The target is a DUF4296 domain-containing protein from Phaeodactylibacter sp.

Target sequence: MHKWFLGFFVLLFLTIAACKPRPARLPIEEKQLISVLIDVHVAEAAVQGLRGHTKDSIINLYYEQICQIHGLERATFESAMESLREDPVRLEKLYNEVMKEMERREAAQE

Starting nanobody, numbered sequentially along the chain: QVQLQESGGGLVQSGGSLRLSCAASRNFIRSAPFGWYRQAPGNQRELVASIFIDGETRYVDSVKGRFTISRDIAENTVYLQMNSLNPEDTAVYYCKGLRLEDFSLVKYWGKGTQVTVSS

Folding the sequences together gives this model.
Amino acid sequence: MHKWFLGFFVLLFLTIAACKPRPARLPIEEKQLISVLIDVHVAEAAVQGLRGHTKDSIINLYYEQICQIHGLERATFESAMESLREDPVRLEKLYNEVMKEMERREAAQE
Amino acid sequence: QVQLQESGGGLVQSGGSLRLSCAASRNFIRSAPFGWYRQAPGNQRELVASIFIDGETRYVDSVKGRFTISRDIAENTVYLQMNSLNPEDTAVYYCKGLRLEDFSLVKYWGKGTQVTVSS
């Protein structure tokens, strides 16, 4: 009776331990990602009011420029942006840091 | 549609105090940074104080130690406590909120509340 209960508890513990997911990592370092997001914010604001193919063409050119400036492969940038779109809590935290950095830059220019 | 409404402005004697309120939508206060700005006649609108999503606050040098920005998430309201007021603080005070919409920061402004500090 005790041996059977011990085998059952061991199996139960193994199944529980195997179900622990790791948090997703972004493919861009956070300090660099803040600078990238400042540039993305500027690009997205610049295309507000455009529609359809024209908007898509212009924002794609801005994203190519952002990748060149930051030394990023386009696939890495796209993966990071998609990960942020799927994680609104993480995006909000990063934009809090983006806004702090933008305000700091604005104050330094006065 | 987010609306910001300031209140608590008025006339006060030099050395006095006022508390400004900025009422916003319930979901907006928790997830957005806010700032107080002021504009005196003939001047550009200037930042006075900021509060960020994580609760960090910042102040311009001219108001440090006299003004305090705070928020009440449950009441969806941002406050500016203004102490030791002087005539140079006379201005229209505006509340600004920022909302993130598809990687764009959209600015929302209140209509302003007048603060007048007499000598």

All structures here were computed, and every verdict on binding is a prediction drawn from a modelled interface, with nothing measured.

## Design 1: F52Y

The first replacement, F52Y, added a hydroxyl to the binder's Phe52, a CDR2 residue that lay against Met99 and Lys100 of the target. The modelled interface deteriorated relative to the starting design, which remained the current lead. No reliable pose emerged, so the cause is uncertain, although an added hydroxyl needs both room and a polar partner.

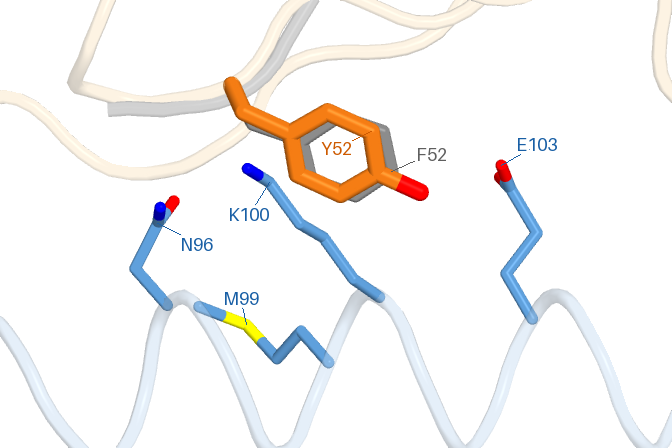
F52Y, laid onto the earlier design's pose near target Asn96, Met99, Lys100 and Glu103, with the old side chain gray, the new one orange and target residues blue. Only one of the repeated predictions is pictured each time, with dashes for its possible hydrogen bonds; the discussion ignores those that don't recur across predictions.

## Design 2: S50M

The binder's Ser50, also in CDR2, donated a hydrogen bond to the target's Glu103. With S50M, the modelled interface deteriorated. The complex could not be placed with confidence, but methionine is longer than serine and has no hydroxyl, so it probably made a poor neighbour for the carboxylate.

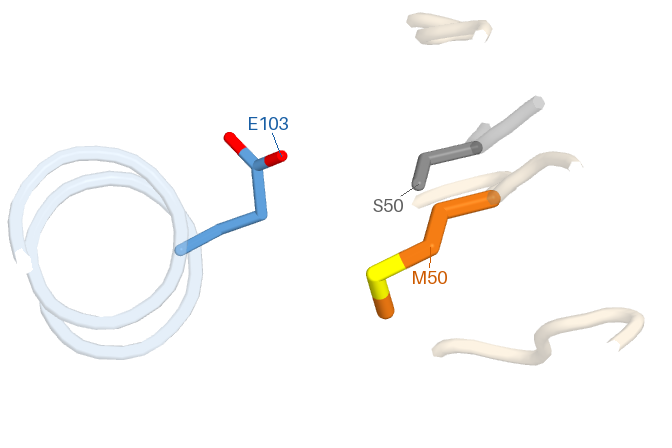
S50M beside the target's Glu103.

## Design 3: I53V and F103G

I53V shortened Ile53 in CDR2, which touched the target's Asn96 and formed a backbone hydrogen bond with it. F103G stripped the ring from Phe103 in CDR3, which sat among target residues Leu37, Val40, Met81, Leu84, Arg85, Leu91 and Tyr95 and made a backbone hydrogen bond to Tyr95.

The modelled interface deteriorated sharply, leaving no dependable pose. Emptying a largely hydrophobic pocket is a plausible cause, though the two replacements were not separated.

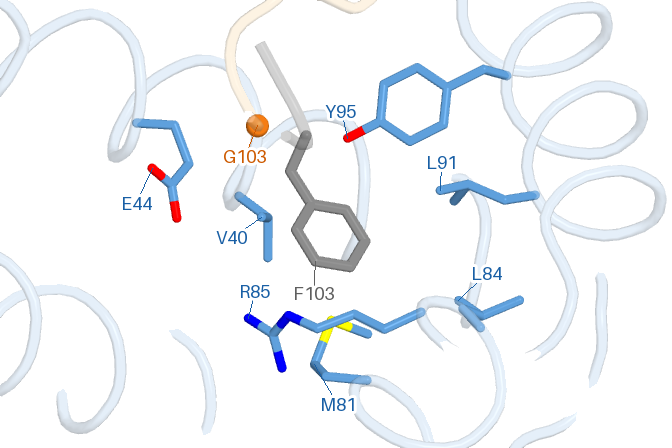
F103G, laid onto the earlier design's pose among target residues including Met81, Leu84, Leu91 and Tyr95.

## Design 4: F52Y and R58I

F52Y returned at the CDR2 site over the target's Met99 and Lys100, this time with R58I. The binder's Arg58 had rested against target Lys100, hydrogen-bonded to its backbone and formed a salt bridge with Glu103.

Together they made the modelled interface deteriorate. Tyr52 contacted target Asn96, Met99 and Lys100 and hydrogen-bonded to Glu103, while the binder's Lys96 gained a salt bridge to that glutamate. Ile58 only grazed Lys100. Losing the arginine's polar contacts may have mattered, but F52Y had already been unfavourable alone.

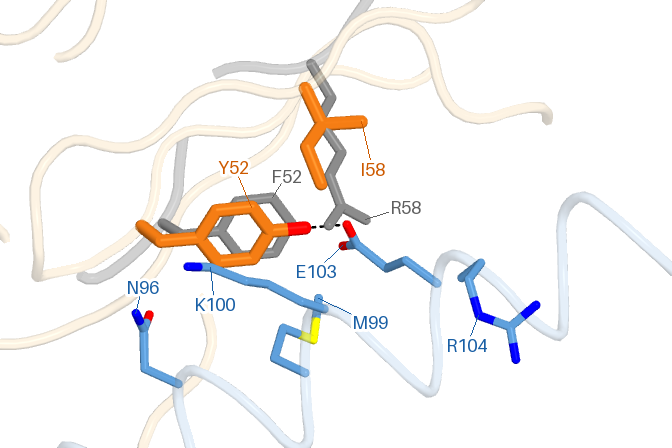
F52Y and R58I near target Asn96, Met99, Lys100, Glu103 and Arg104.

## Design 5: F103W

F103W enlarged the CDR3 ring that occupied the target pocket lined by Leu37, Met81, Leu84, Leu91 and Tyr95. The modelled interface was essentially unchanged, and the current lead stayed. Trp103 kept much of the packing and reached the target's Glu44, but lost Val40 and Tyr95, including the backbone hydrogen bond. The pocket apparently accepted a larger aromatic without rewarding it.

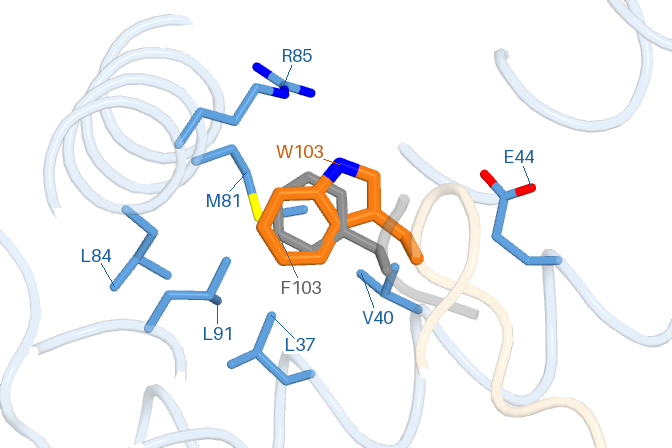
F103W among target Leu37, Val40, Glu44, Met81, Leu84, Arg85 and Leu91.

## Design 6: F52R and L105V

F52R put a positive charge in place of the binder's ring over target Met99 and Lys100. L105V shortened Leu105 in CDR3, which touched the target's His41, Tyr95 and Met99 and made a backbone hydrogen bond to His41.

A large deterioration of the modelled interface followed, with no trustworthy pose. Arginine may have been repelled by Lys100, and valine may have fallen short of its partners.

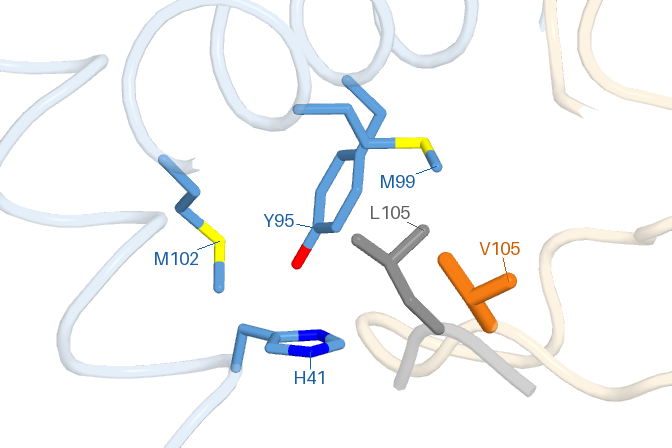
L105V near target His41, Tyr95, Met99 and Met102.

## Design 7: L105W

L105W alone placed a bulky indole where the binder's leucine had met target His41, Tyr95 and Met99. The modelled interface deteriorated. Without a well-defined pose, a mismatch in size or shape is only a tentative explanation.

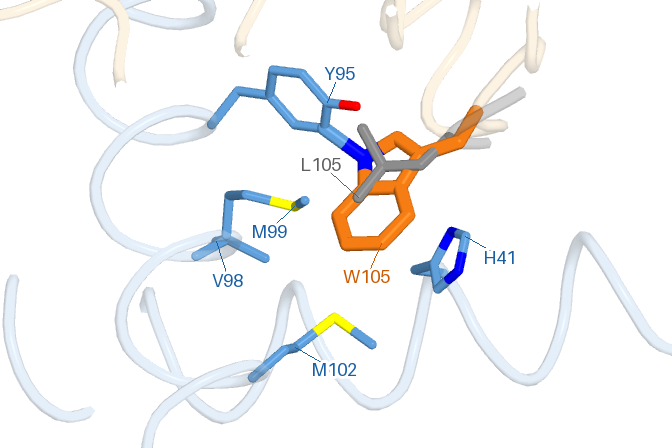
L105W near target His41, Tyr95, Val98, Met99 and Met102.

## Design 8: R30S and D102G

R30S changed a CDR1 residue with no lasting target contact, and D102G changed a CDR3 residue that only brushed the target's Arg85. The modelled interface improved, and this design became the current lead.

Ser30 still made no consistent contact, and Gly102 just skimmed target Leu91, so the contacts do not explain the gain. Glycine may have eased the turn before the binder's Phe103, but neither replacement was tested alone.

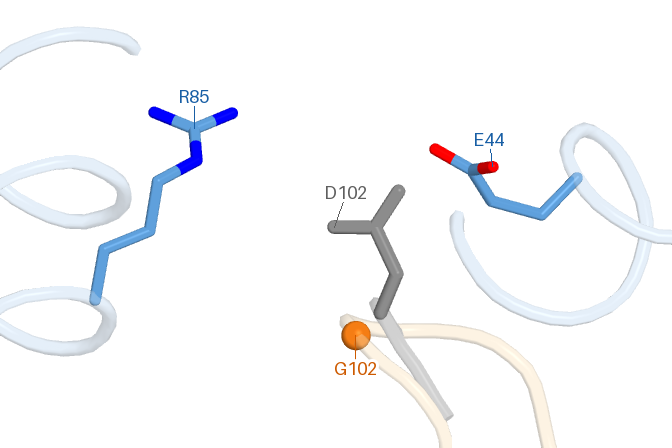
D102G near target Glu44 and Arg85.

## Design 9: P33A

In CDR1, the binder's Pro33 pressed against the target's Met99. P33A improved the modelled interface greatly and was carried forward with R30S and D102G.

Ala33 itself hardly touched Met99, but the binder's Ile53 now packed against that methionine, and Asp54 gained a backbone hydrogen bond to target Asn96. The binder's Phe103 lost contact with Val40. Removing the rigid proline ring probably let CDR2 settle closer to the target helix, showing how a replacement can act through its neighbours.

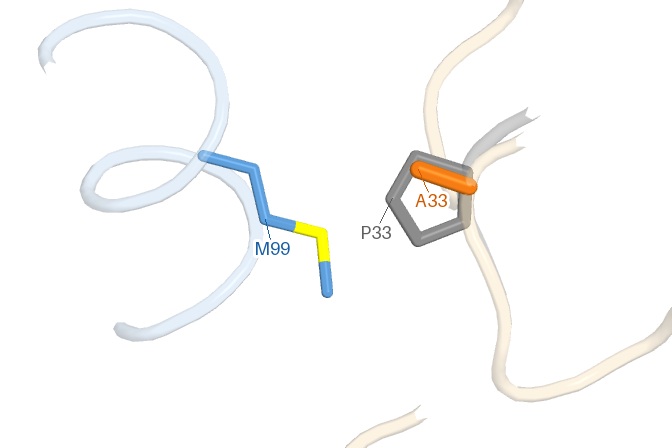
P33A beside the target's Met99.

## Design 10: F52Q and I53L

F52Q and I53L altered adjacent CDR2 residues. In the current lead, Phe52 covered target Met99, Lys100 and Glu103, while Ile53 contacted Glu92, Asn96 and Met99 and kept its backbone bond to Asn96.

The modelled interface deteriorated markedly. Gln52 retained only Lys100, and Leu53 made glancing contact with Glu92 and Asn96. The binder's Asp54 lost its backbone bond to Asn96, and Arg58 lost its hold on Lys100. The pair seems to have loosened the whole loop.

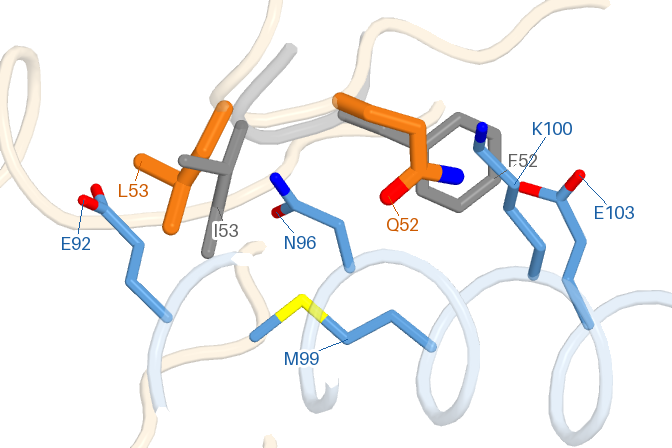
F52Q and I53L near target Glu92, Asn96, Met99, Lys100 and Glu103.

## Design 11: I53K and L105Y

I53K put lysine where the binder's isoleucine touched target Glu92, Asn96 and Met99. L105Y replaced the CDR3 leucine, which now lay against target His41, Tyr95, Met99 and Met102.

Here the modelled interface deteriorated steeply. Lys53 formed a salt bridge with Glu92 but gave up the isoleucine's packing, and the binder's Asp54 lost its backbone bond to Asn96. Tyr105 gained hydrogen bonds with His41 and the backbone of Tyr95, yet lost Met102. The new polar contacts apparently could not repay those losses.

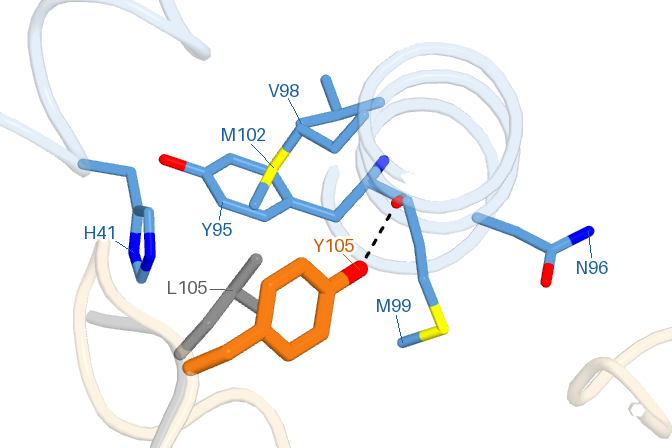
L105Y near target His41, Tyr95, Asn96, Val98, Met99 and Met102.

## Design 12: S31T and L105Y

L105Y was next paired with S31T, at a CDR1 serine that only grazed the target's Glu92. The binder's Leu105 again began against target His41, Tyr95, Met99 and Met102.

The result was a severe deterioration of the modelled interface. Both new residues kept their predecessors' partners, so the contacts offer no explanation. Tyr105 was common to this design and the previous one, which cast suspicion on it without isolating its effect.

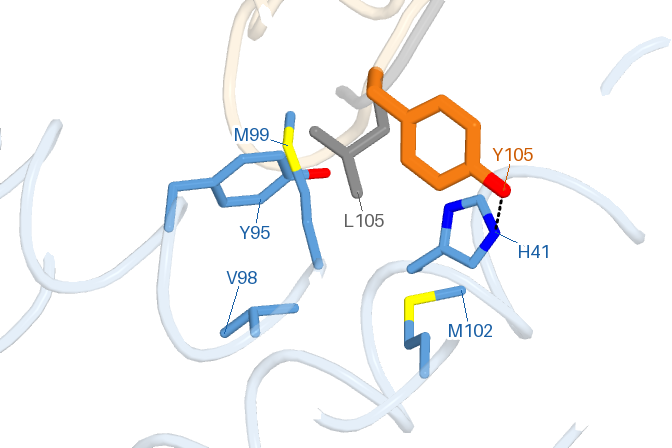
L105Y among target His41, Tyr95, Val98, Met99 and Met102.

## Design 13: F52Y and F103Y

F52Y and F103Y each added a hydroxyl to a binder ring. Phe52 had covered target Met99, Lys100 and Glu103, and Phe103 had nestled among Met81, Leu84, Arg85, Leu91 and Tyr95.

The modelled interface deteriorated greatly, and the pose was unresolved. Burying a hydroxyl in the hydrophobic pocket could be costly, but the earlier result for F52Y prevents blaming Tyr103 alone.

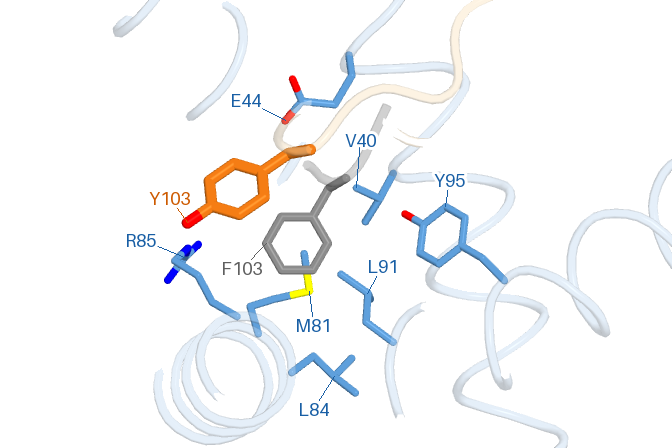
F103Y, laid onto the earlier design's pose among target residues including Met81, Leu84, Leu91 and Tyr95.

## Design 14: F52D

F52D exchanged the CDR2 ring over target Met99, Lys100 and Glu103 for a short acid. The modelled interface deteriorated sharply.

Asp52 found no stable partner, even with Lys100 nearby. The binder's Leu47 and Ser50 both lost target Glu103, and Ile53 lost Glu92, although Phe103 regained Val40. The ring probably supplied a broad nonpolar surface that also positioned its neighbours, and a carboxylate may additionally have repelled Glu103.

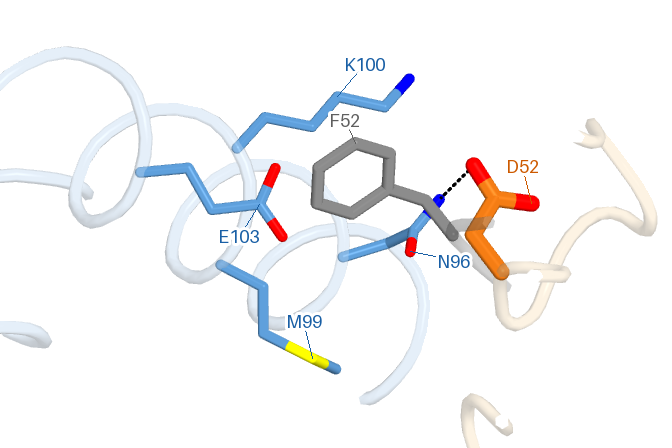
F52D near target Asn96, Met99, Lys100 and Glu103.

## Design 15: S31G and L100P

S31G removed the CDR1 side chain that brushed the target's Glu92, and L100P replaced a CDR3 leucine lying against target Leu91 and Tyr95. With this pair the modelled interface improved, and both replacements joined the current lead.

Gly31 still only skimmed Glu92. Pro100 kept Tyr95 and traded Leu91 for Met99, while the binder's Phe103 picked up target Leu37. Proline may have held CDR3 in a suitable shape, though the glycine could also have contributed.

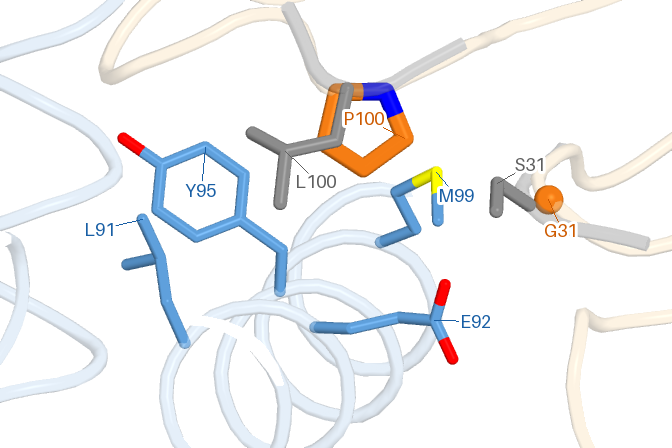
L100P and S31G near target Leu91, Glu92, Tyr95 and Met99.

## Design 16: F103L and L105F

F103L and L105F swapped two CDR3 side chains. Phe103 had contacted target Leu37, Met81, Leu84, Leu91 and Tyr95, and Leu105 had contacted His41, Tyr95, Met99 and Met102.

The swap made the modelled interface deteriorate substantially. Leu103 kept its backbone bond to Tyr95 but packed only against Met81 and Leu91. Phe105 added target Val98 and a backbone bond to His41, and the binder's Gly102 and Ser104 gained hydrogen bonds to Tyr95 and His41, respectively. An underfilled pocket may have outweighed these additions, or the ring at 105 may itself have fitted poorly.

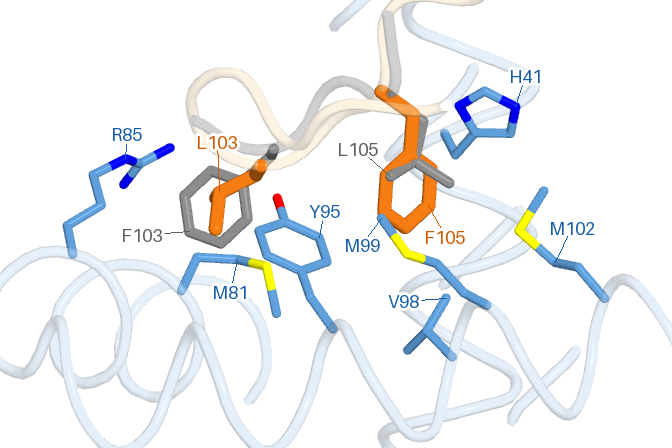
F103L and L105F near target His41, Met81, Arg85, Tyr95, Val98, Met99 and Met102.

## Design 17: A33F and D54Y

A33F enlarged the CDR1 alanine, by now packed against the target's Met99. D54Y replaced a CDR2 aspartate that hydrogen-bonded to target Asn96 and formed a salt bridge with Lys100, although it sat near the like-charged Glu97.

The modelled interface deteriorated heavily, and no convincing pose was found. Crowding at position 33 and the loss of the aspartate's polar contacts are both plausible causes.

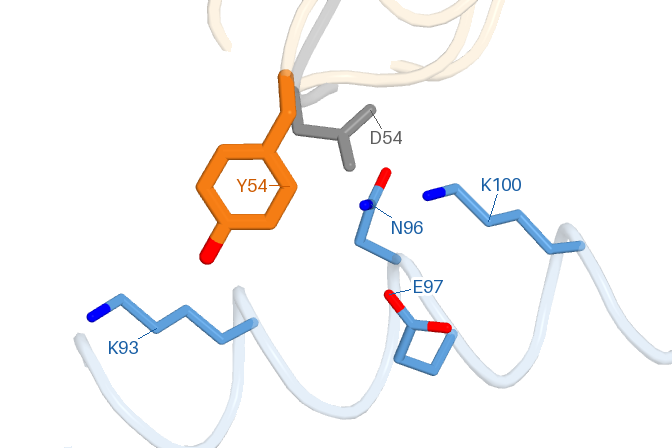
D54Y, laid onto the earlier design's pose near target Lys93, Asn96, Glu97 and Lys100.

## Design 18: I53K

I53K was now made alone, removing the CDR2 isoleucine that packed against target Glu92, Asn96 and Met99. Deterioration of the modelled interface was pronounced. Lys53 kept Asn96 and again formed a salt bridge with Glu92, but lost Met99. An exposed ion pair, competing with water, was probably worth less than snug hydrophobic packing.

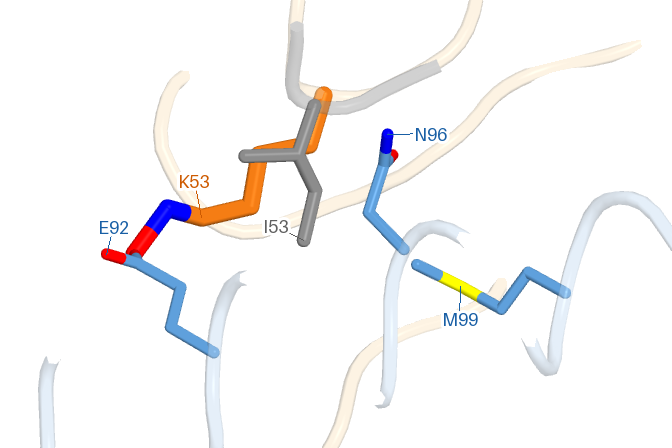
I53K near target Glu92, Asn96 and Met99.

## Design 19: S50T and L105W

S50T added a methyl group to the CDR2 serine bonded to target Glu103. L105W again enlarged the CDR3 leucine that touched target His41, Tyr95, Met99 and Met102.

The modelled interface deteriorated by a wide margin. Thr50 kept its hydrogen bond, Trp105 added target Val98, and the binder's Ser104 gained a backbone bond to Tyr95. However, the binder's Ala33 and Leu98 lost Met99, and Phe103 no longer packed against Tyr95. The indole may have pushed its neighbours away, consistent with L105W being unfavourable alone, though the share of S50T is unknown.

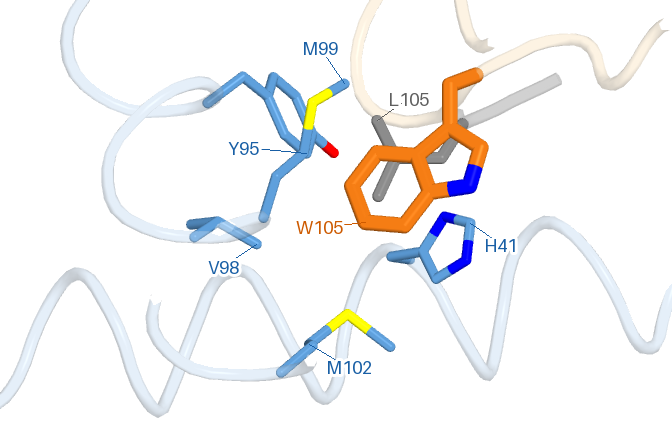
L105W near target His41, Tyr95, Val98, Met99 and Met102.

## What the predictions favour

Design 15 was the best overall, carrying R30S, S31G, P33A, L100P and D102G. Its modelled interface was confidently placed and greatly improved over the start.

Final sequence: QVQLQESGGGLVQSGGSLRLSCAASRNFISGAAFGWYRQAPGNQRELVASIFIDGETRYVDSVKGRFTISRDIAENTVYLQMNSLNPEDTAVYYCKGLRPEGFSLVKYWGKGTQVTVSS

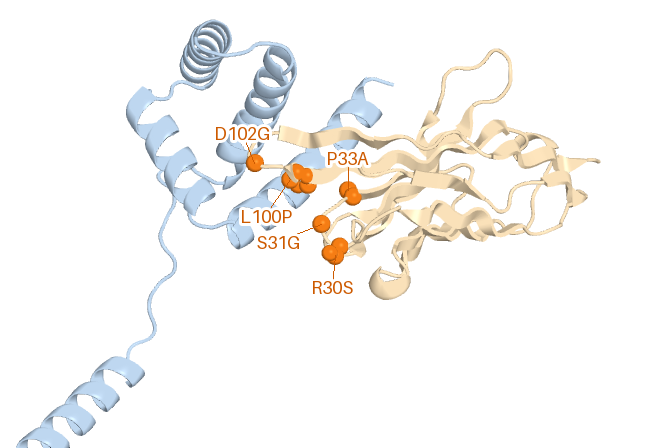
The whole final complex, with the target pale blue, the binder pale orange and side chains that differ from the start as orange spheres.

The predictions favoured a binder that covered the target's Tyr95 and Met99 with well-fitted nonpolar side chains. In CDR3, this meant a large aromatic at 103 for the pocket of target Leu37, Met81, Leu84 and Leu91, with phenylalanine and tryptophan comparable where tested. Leucine was preferred at 105, with Leu98 and Pro100 adding cover on Met99.

In CDR2, the preferred residues were phenylalanine at 52 and isoleucine at 53. Around them, the binder's Asp54 met target Asn96 and Lys100, Glu56 paired with Lys100, and Ser50 and Arg58 engaged Glu103, which framework Leu47 also touched. Alanine at 33 gave the clearest gain, while small residues at 30, 31 and 102 were favoured only as parts of paired replacements.

The predictions argued against polar or charged residues at 52, lysine at 53, methionine at 50 and tryptophan at 105. With less certainty, they also discouraged other rings at 105, bulk at 33 and shrinking the side chain at 103. Extra hydrogen bonds or salt bridges were not worth disturbing the packing around the target's Tyr95 and Met99.